Client: My target is the ribosomal processing cysteine protease Prp from Eubacteriales: MTKVYAEFEGGRCLLNLEGHATGSPEVCAAVSGIVYALAGYVTNAERDGHAEIYSMRMDSGRALLHFHGDDRVCGACEMAFVGLMQIEKQHPEHIKVNFAPD

My starting design is an 88-residue minibinder: SFLLEIFKKMFQLANEEESVEDFLESFKDYMKEFVKENPDFKKYSLYAYAIIIAAALVAAGQYGLSFDELEEIFDYLQDFFEELMKSH

The predicted pose of the binder on its target:
């Protein structure tokens, strides 16, 4: 089961993903696609002055994204989270998304 | 898996194409051929949403787009995928 922990408040985003290697290969690929796309987006947004990356680590079975961004970055981040929640809705046995504003 | 191949191509095209318009045209052409060569992909239509989101994010990041432009790309790709997934 892939476990996603997310915080999103005041333009700050924390996304922690663990347990990626278990369950459905298709669910894992969909989740990875969104997370890698968001990571690339934020990297380019920082280059362009729209974000500041506090931490970013991508390795097998785990991902950590921690950053702050302006309104465009916040919108992109929300789109990514909606995508992850839609995958959870359809495959709750393979992915769990927990939001915590703390 | 089908999704891994699609994401790899998506990232490759973003690195190669000079504009968002060229990226979108190349990615649409790729997806048309992919579905033609892999008819079973239509059984995975629930993942089309993940592909659309990833492509919109990749384009917006690579080409420095505003959020309004990101939303336009999302809608554009959503319309494209609706037609792609229902064609025979």
């Amino acid at each position: 089961m892939t476990k996603v922990y997310a915080e999103f408040e005041g333009g700050r985003c924390l996304l922690n993903l663990e347990g990626h290697a278990t369950g459905s290969p298709e669910v894992c690929a969909a989740v990875s696609g969104i997370v890698y796309a968001l990571a690339g987006y934020v990297t380019n947004a920082e280059r362009d002055g729209h974000a500041e990356i506090y931490s970013m680590r991508m390795d097998s079975g785990r991902a950590l994204l921690h950053f702050h961004g302006d309104d465009r970055v916040c919108g992109a981040c929300e789109m990514a989270f909606v995508g992850l929640m839609q995958i959870e809705k359809q495959h709750p046995e393979h992915i769990k998304v927990n939001f915590a504003p703390d | 898996s089908f999704l891994l191949e699609i994401f790899k191509k998506m990232f490759q095209l973003a690195n190669e194409e000079e504009s968002v318009e060229d990226f979108l045209e190349s990615f649409k052409d790729y997806m048309k051929e992919f579905v033609k060569e892999n008819p079973d992909f239509k059984k995975y239509s629930l993942y089309a949403y993940a592909i659309i989101i990833a492509a919109a994010l990749v384009a917006a990041g690579q080409y420095g787009l505003s959020f309004d432009e990101l939303e336009e790309i999302f809608d554009y790709l959503q319309d494209f995928f609706e037609e792609l997934m229902k064609s025979h």

How does it sit?

Consultant: Mostly on the target's helices. The structures and binding outcomes here are computed estimates, with none measured.

Binder helix 1 lays L3, L4, F7 and F11 along the target's A29, A30, G33, Y36 and A37. Helix 4 runs across the site, with A50, I53 and L57 covering a hydrophobic patch that includes the target's I34, L38 and M79. The following loop hydrogen-bonds through its backbone to target R72, and helix 5 brings L70 and F74 against target M79.

Client: The first trial pairs Q62L with L70I. Q62, in helix 4, grazes the target's N44 and R47, while L70 rests on its A76 and M79. What happens?

Consultant: The pair comes out far behind in the prediction, so the starting design remains the reference. The variant finds no reliable placement on the target. Losing a polar side chain or branching position 70 closer to the backbone could be responsible.

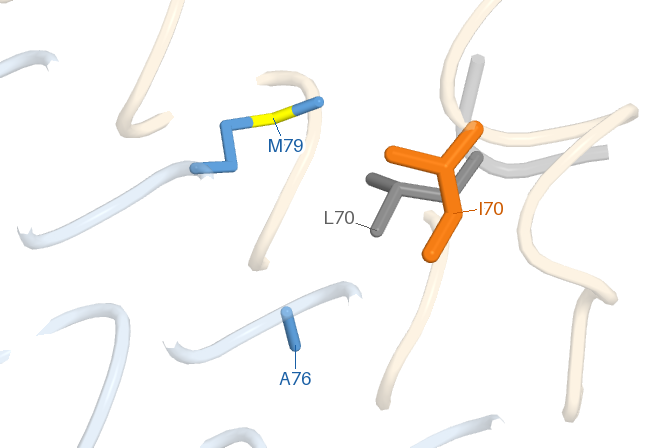
Binder L70I beside target A76 and M79, with the old side chain gray, the new one orange and target residues blue. Here and below, any dashes link polar atoms that lie close in one sampled model; some don't hold up in repeat predictions, and the text doesn't count them.

Client: And Q62I with L70Y, replacing the same two residues?

Consultant: Also far behind, again without a trustworthy predicted arrangement. Tyrosine may be too bulky beside the target's A76, but both trials also make position 62 hydrophobic, so the causes stay entangled.

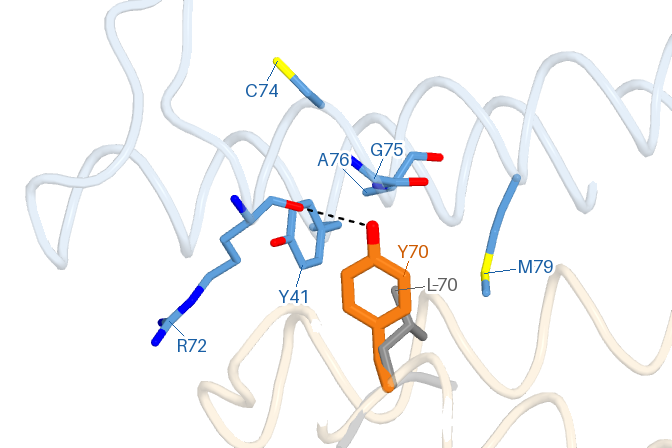
Binder L70Y with target Y41, R72, A76 and M79.

Client: What about L65R alone? That loop leucine makes a backbone hydrogen bond to target R72.

Consultant: The prediction puts it behind the reference. The bond disappears, and the arginine only skims the target's Y41 and R72. Binder L46 also leaves target H91. A positive charge beside R72 plausibly pushes the loop away.

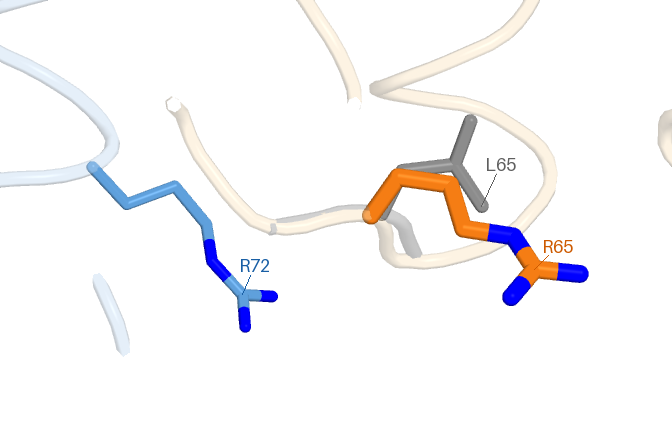
Binder L65R beside target R72.

Client: Next are F7L and L57K. F7 covers target G33, and L57 nestles among the target's A37, L38 and A76.

Consultant: This variant comes out far behind, with no dependable docking predicted. Burying lysine's charge in a hydrophobic patch is probably costly, though shrinking the ring over G33 could contribute too.

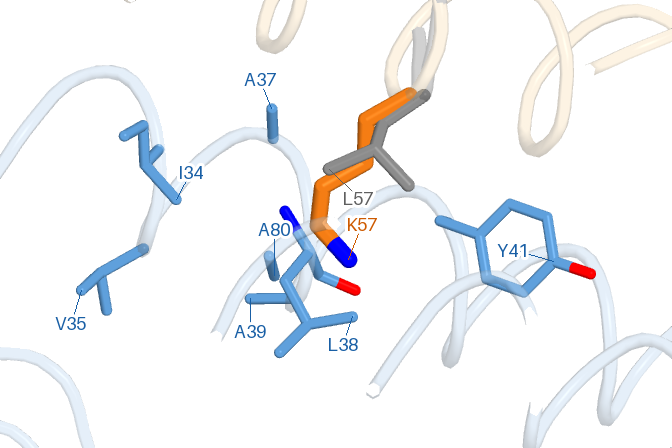
Binder L57K, laid onto the earlier design's pose, with target I34, A37, L38 and A80.

Client: Then Y44K with I53L? The binder's loop residue Y44 brushes target E26, and I53 lies against the target's I34 and M79.

Consultant: They come out ahead in the prediction and become the reference. L53 keeps the same partners, while K44 has no consistent contact in this model. Binder F67 gains target M79, and L57 loses target L38. Leucine may sit better in the helix, or lysine may suit the nearby acidic E26, but neither substitution is isolated.

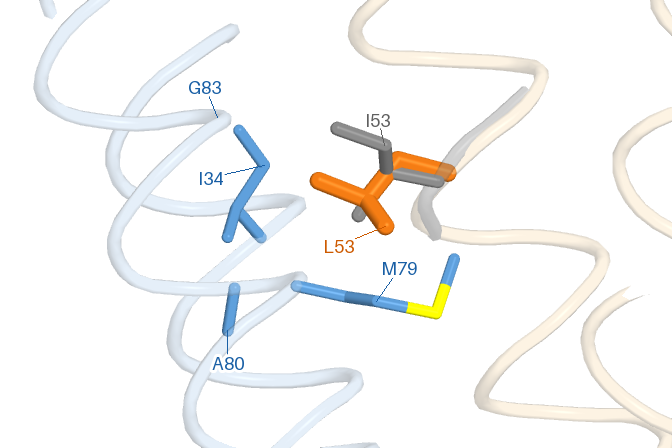
Binder I53L with target I34, M79, A80 and G83.

Client: From there, F2M and Q62L? F2, in helix 1, has no lasting target contact, and Q62 just reaches target N44.

Consultant: In the prediction they fall far behind. M2 stays clear of the target, and L62 only grazes its N44 and R47, so the contacts don't explain the drop. Every hydrophobic replacement of Q62 has accompanied a large loss, which casts suspicion on it, although always alongside another substitution.

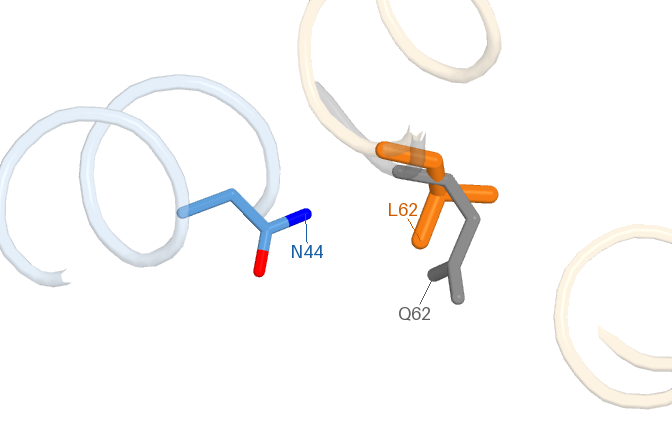
Binder Q62L beside target N44.

Client: What does L53R do? That leucine sits against the target's I34 and M79.

Consultant: It comes out ahead, making it the new reference. The modelled arginine lies along the target's M79 and V82 and hydrogen-bonds to the M79 backbone and to Q86. Binder L57 gains target A80, while Y49 and F67 give up some packing. Arginine likely suits this spot because its long stem covers hydrophobic surface while its tip reaches polar partners.

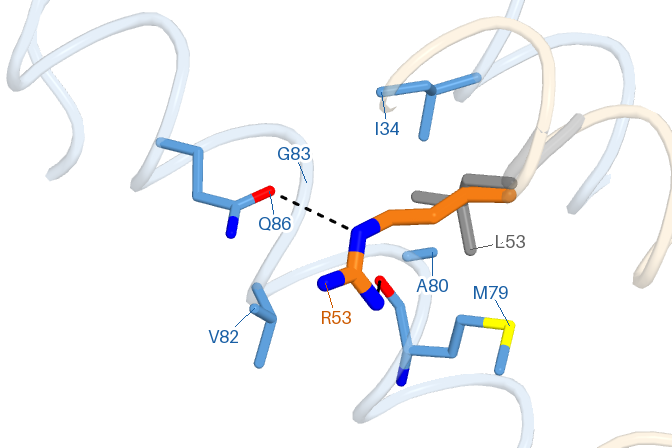
Binder L53R with target I34, M79, V82 and Q86.

Client: Now Y49I and F67R. Y49, in helix 4, only brushes target Q86 at this point, and F67, in helix 5, leans on the target's R72 and G75.

Consultant: Together they move ahead in the prediction, and both are carried into the reference. I49 settles against Q86. R67 forms salt bridges with the target's D71 and E78, hydrogen-bonds to the D71 backbone and still covers G75. Binder S45 gains a hydrogen bond to target Q90, and L46 gains the target's E26 and V27. Matching an acidic patch is an appealing explanation, though I49 may share the credit.

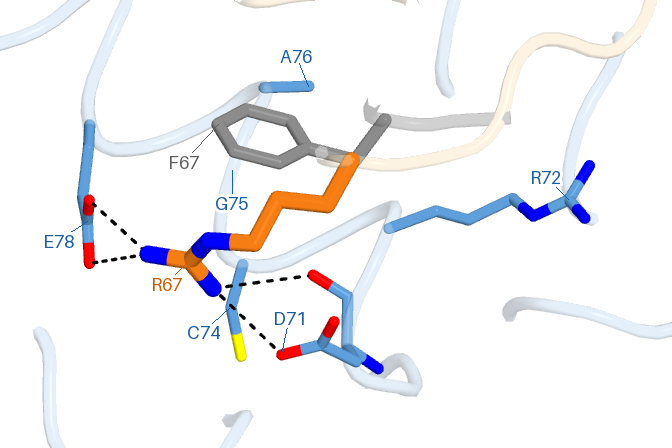
Binder F67R with target D71, R72, G75 and E78.

Client: How about L46A with G61E, both in helix 4? L46 touches the target's E26, V27, A30, I87 and H91, and G61 makes a backbone hydrogen bond to its N44.

Consultant: That comes out behind. A46 keeps only E26, adding a backbone hydrogen bond there. E61 presses against the target's Y41 and N44 without the old bond. Binder K44 loses the salt bridge to E26 that it makes in the reference, and helix 1 sheds some packing. Either emptying the leucine's niche or crowding the glycine's could explain the predicted loss.

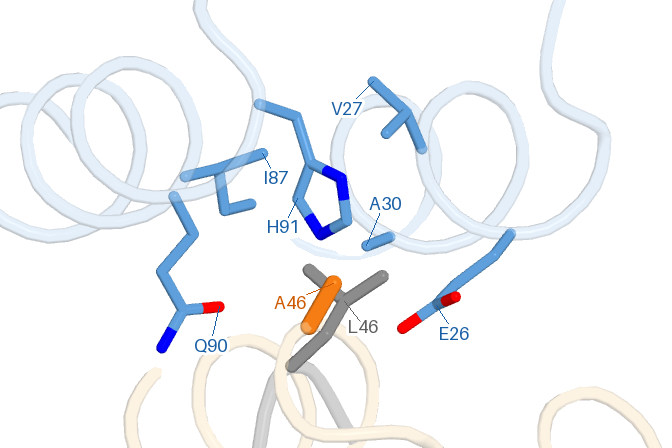
Binder L46A with target E26, V27, A30, I87 and H91.

Client: And K44Y with A60G? K44 has that salt bridge, and A60, in helix 4, rests on target Y41.

Consultant: The prediction is about level, and the reference stays. Y44 makes no persistent contact, and G60 hardly reaches Y41. Binder R53 picks up target I34 as A50 loses it. The salt bridge seems dispensable, unless other changes offset its loss.

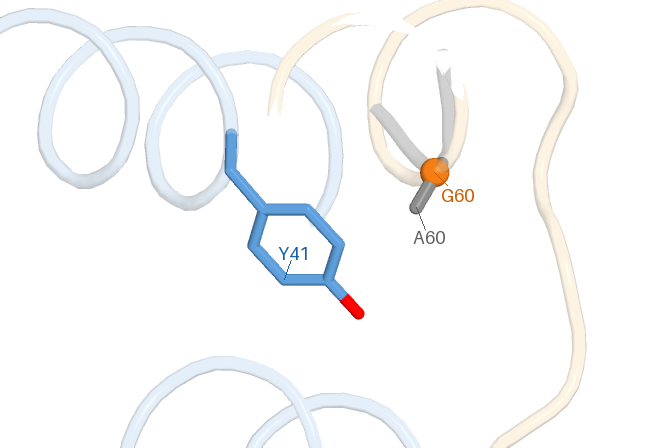
Binder A60G beside target Y41.

Client: Next, R67L and L70I. R67 pairs with the target's D71 and E78, and L70 covers its G75, A76 and M79.

Consultant: Here the variant lands behind in the prediction. L67 touches the target's D71 and R72 but cannot form salt bridges, and I70 makes only glancing contacts. Helix 5 probably loses both charge pairing and snug fit, in proportions this trial cannot separate.

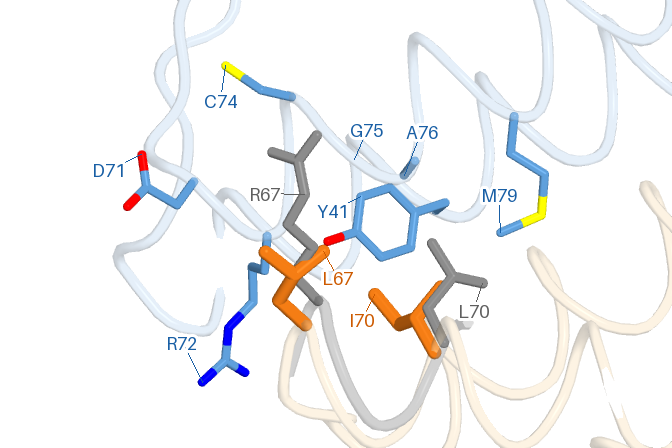
Binder R67L and L70I with target D71, R72, G75, A76 and M79.

Client: What of K44Y with G61I? Those residues hold the salt bridge to target E26 and the backbone bond to target N44.

Consultant: They come out far behind. Y44 lies against E26, while I61 meets the target's Y41, N44 and A45 without the backbone bond. Helix 1 loses packing, S45 loses target Q90, and binder E71 ends up near the like-charged target E78. Since K44Y was tolerated alongside A60G, bulk at position 61 is the likelier cause.

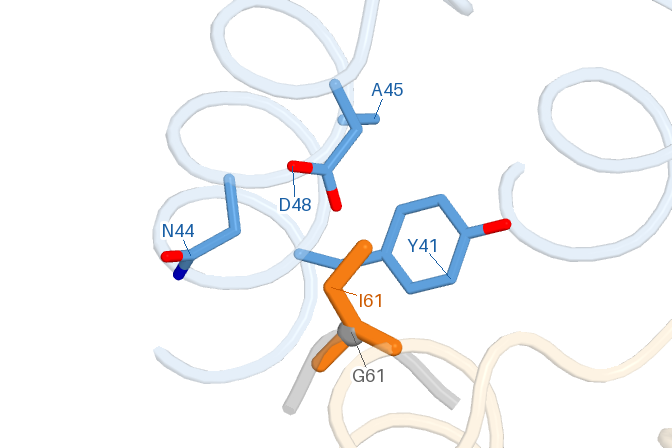
Binder G61I with target Y41, N44, A45 and D48.

Client: And L70M alone, where leucine covers the target's G75, A76 and M79?

Consultant: It roughly ties with the reference and isn't kept. Methionine covers the same residues, although binder R67 loosens its contact with target D71. A flexible hydrophobic chain can apparently stand in for leucine here.

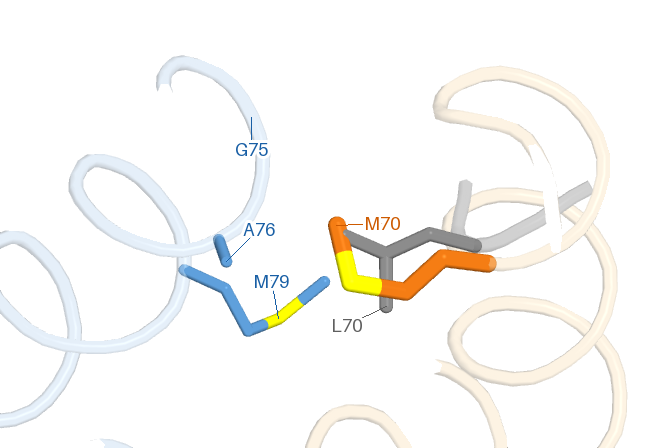
Binder L70M with target G75, A76 and M79.

Client: Then R53V with F74Y? R53 lies along the target's M79, V82 and G83, bonding to M79 and Q86, and F74 also touches M79.

Consultant: The prediction leaves them far behind. Neither new residue keeps a stable target contact, and binder A50 and L57 lose packing too. Valine is presumably too short to replace arginine, and tyrosine's hydroxyl may disturb the hydrophobic cluster around M79.

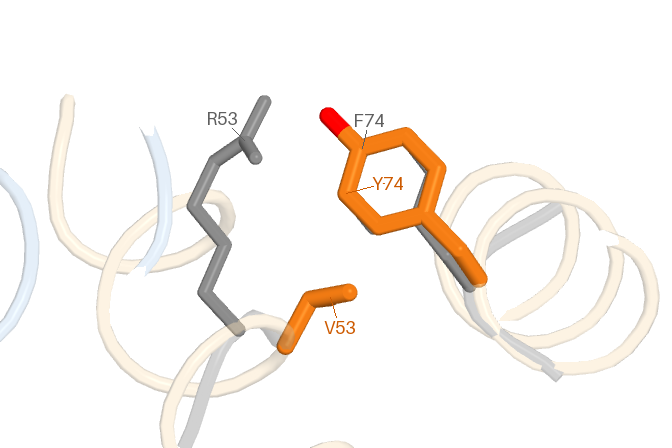
Binder R53V and F74Y, with the old binder laid onto the new pose and no target residue near enough to draw.

Client: What about L4M and A54G? L4 touches target A29, and A54, in helix 4, skims the target's G33 and A37.

Consultant: They come out about even in the prediction, so neither is adopted. M4 loses A29, and G54 still skims A37. These light contacts seem to contribute little.

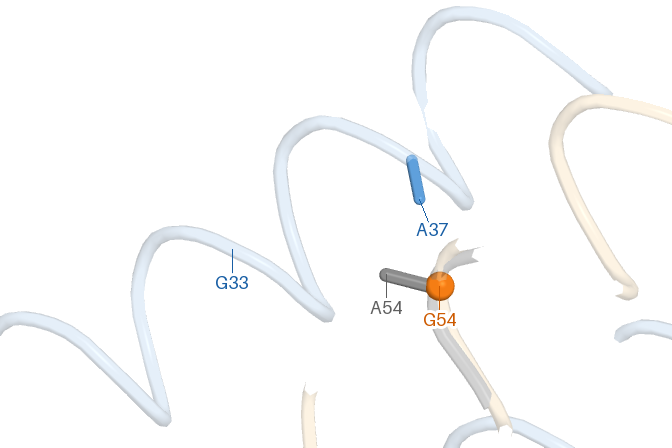
Binder A54G beside target G33 and A37.

Client: And R53L with A54L, replacing that hydrogen-bonding arginine and the alanine beside it?

Consultant: Far behind the reference, by the prediction. L53 meets the target's I34, M79 and G83 without hydrogen bonds, and L54 presses on its A37. Binder F11, S45 and A50 all lose contacts. Leucine already trailed arginine at 53, and extra bulk at 54 may also wedge the surfaces apart.

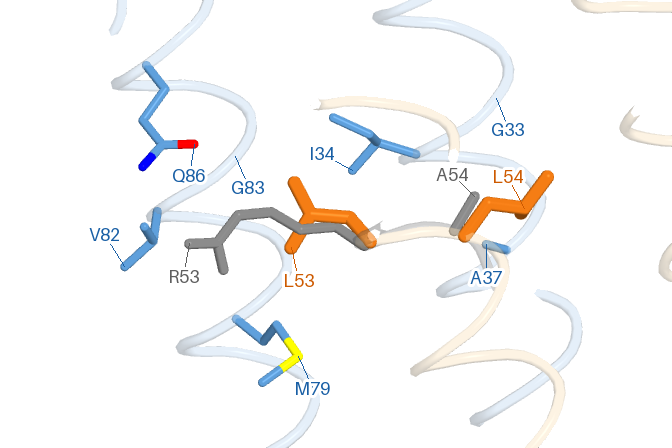
Binder R53L and A54L with target I34, A37, M79 and Q86.

Client: How do I49V and S66I fare? I49 rests on target Q86, and the loop's S66 grazes target R72.

Consultant: The predicted result is essentially unchanged, and the reference stands. V49 and I66 keep those same contacts, while binder A50 loses target I34. Both positions appear to allow some variation.

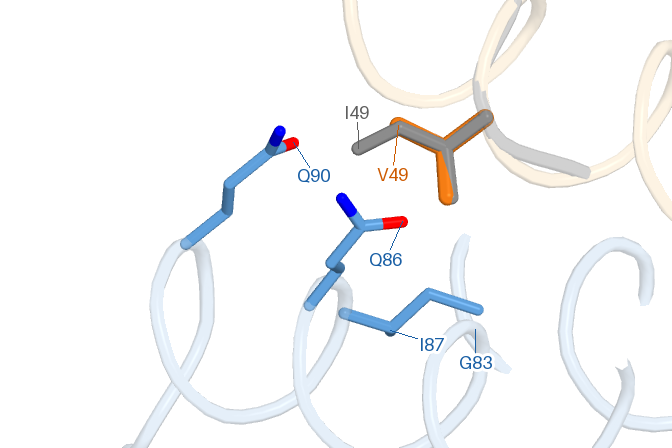
Binder I49V with target G83, Q86, I87 and Q90.

Client: Which design is best overall?

Consultant: The one carrying Y44K, Y49I, I53R and F67R: SFLLEIFKKMFQLANEEESVEDFLESFKDYMKEFVKENPDFKKKSLYAIAIIRAAALVAAGQYGLSRDELEEIFDYLQDFFEELMKSH

It comes out far ahead of the start in the prediction, with a confidently modelled interface.

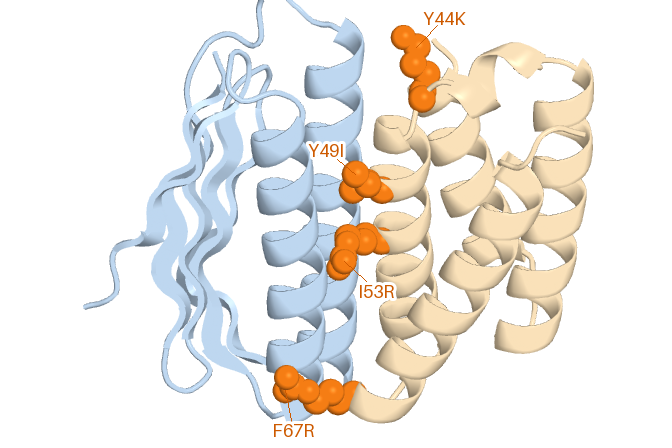
The final complex, with the target pale blue, the binder pale orange and side chains that differ from the start as orange spheres.

Client: So what does this target want from a binder?

Consultant: The predictions favor a hydrophobic center with polar partners at its rim. Binder L57, L70 and F74 cover the patch around target M79, with methionine tolerated at 70. L46 fills the niche by target V27 and I87, and F7 and F11 lie over target G33 and A37.

Arginine at binder position 53, reaching the target's M79 backbone and Q86, is the best-supported gain. Arginine at 67, facing the target's D71 and E78, also looks favorable, though it never changes alone. Lysine at 44 seems optional.

The predictions also favor keeping binder positions 54 and 61 small and retaining Q62. They argue against charge at 57, isoleucine or tyrosine at 70, and arginine at 65 beside target R72, with only that last warning resting on an isolated substitution.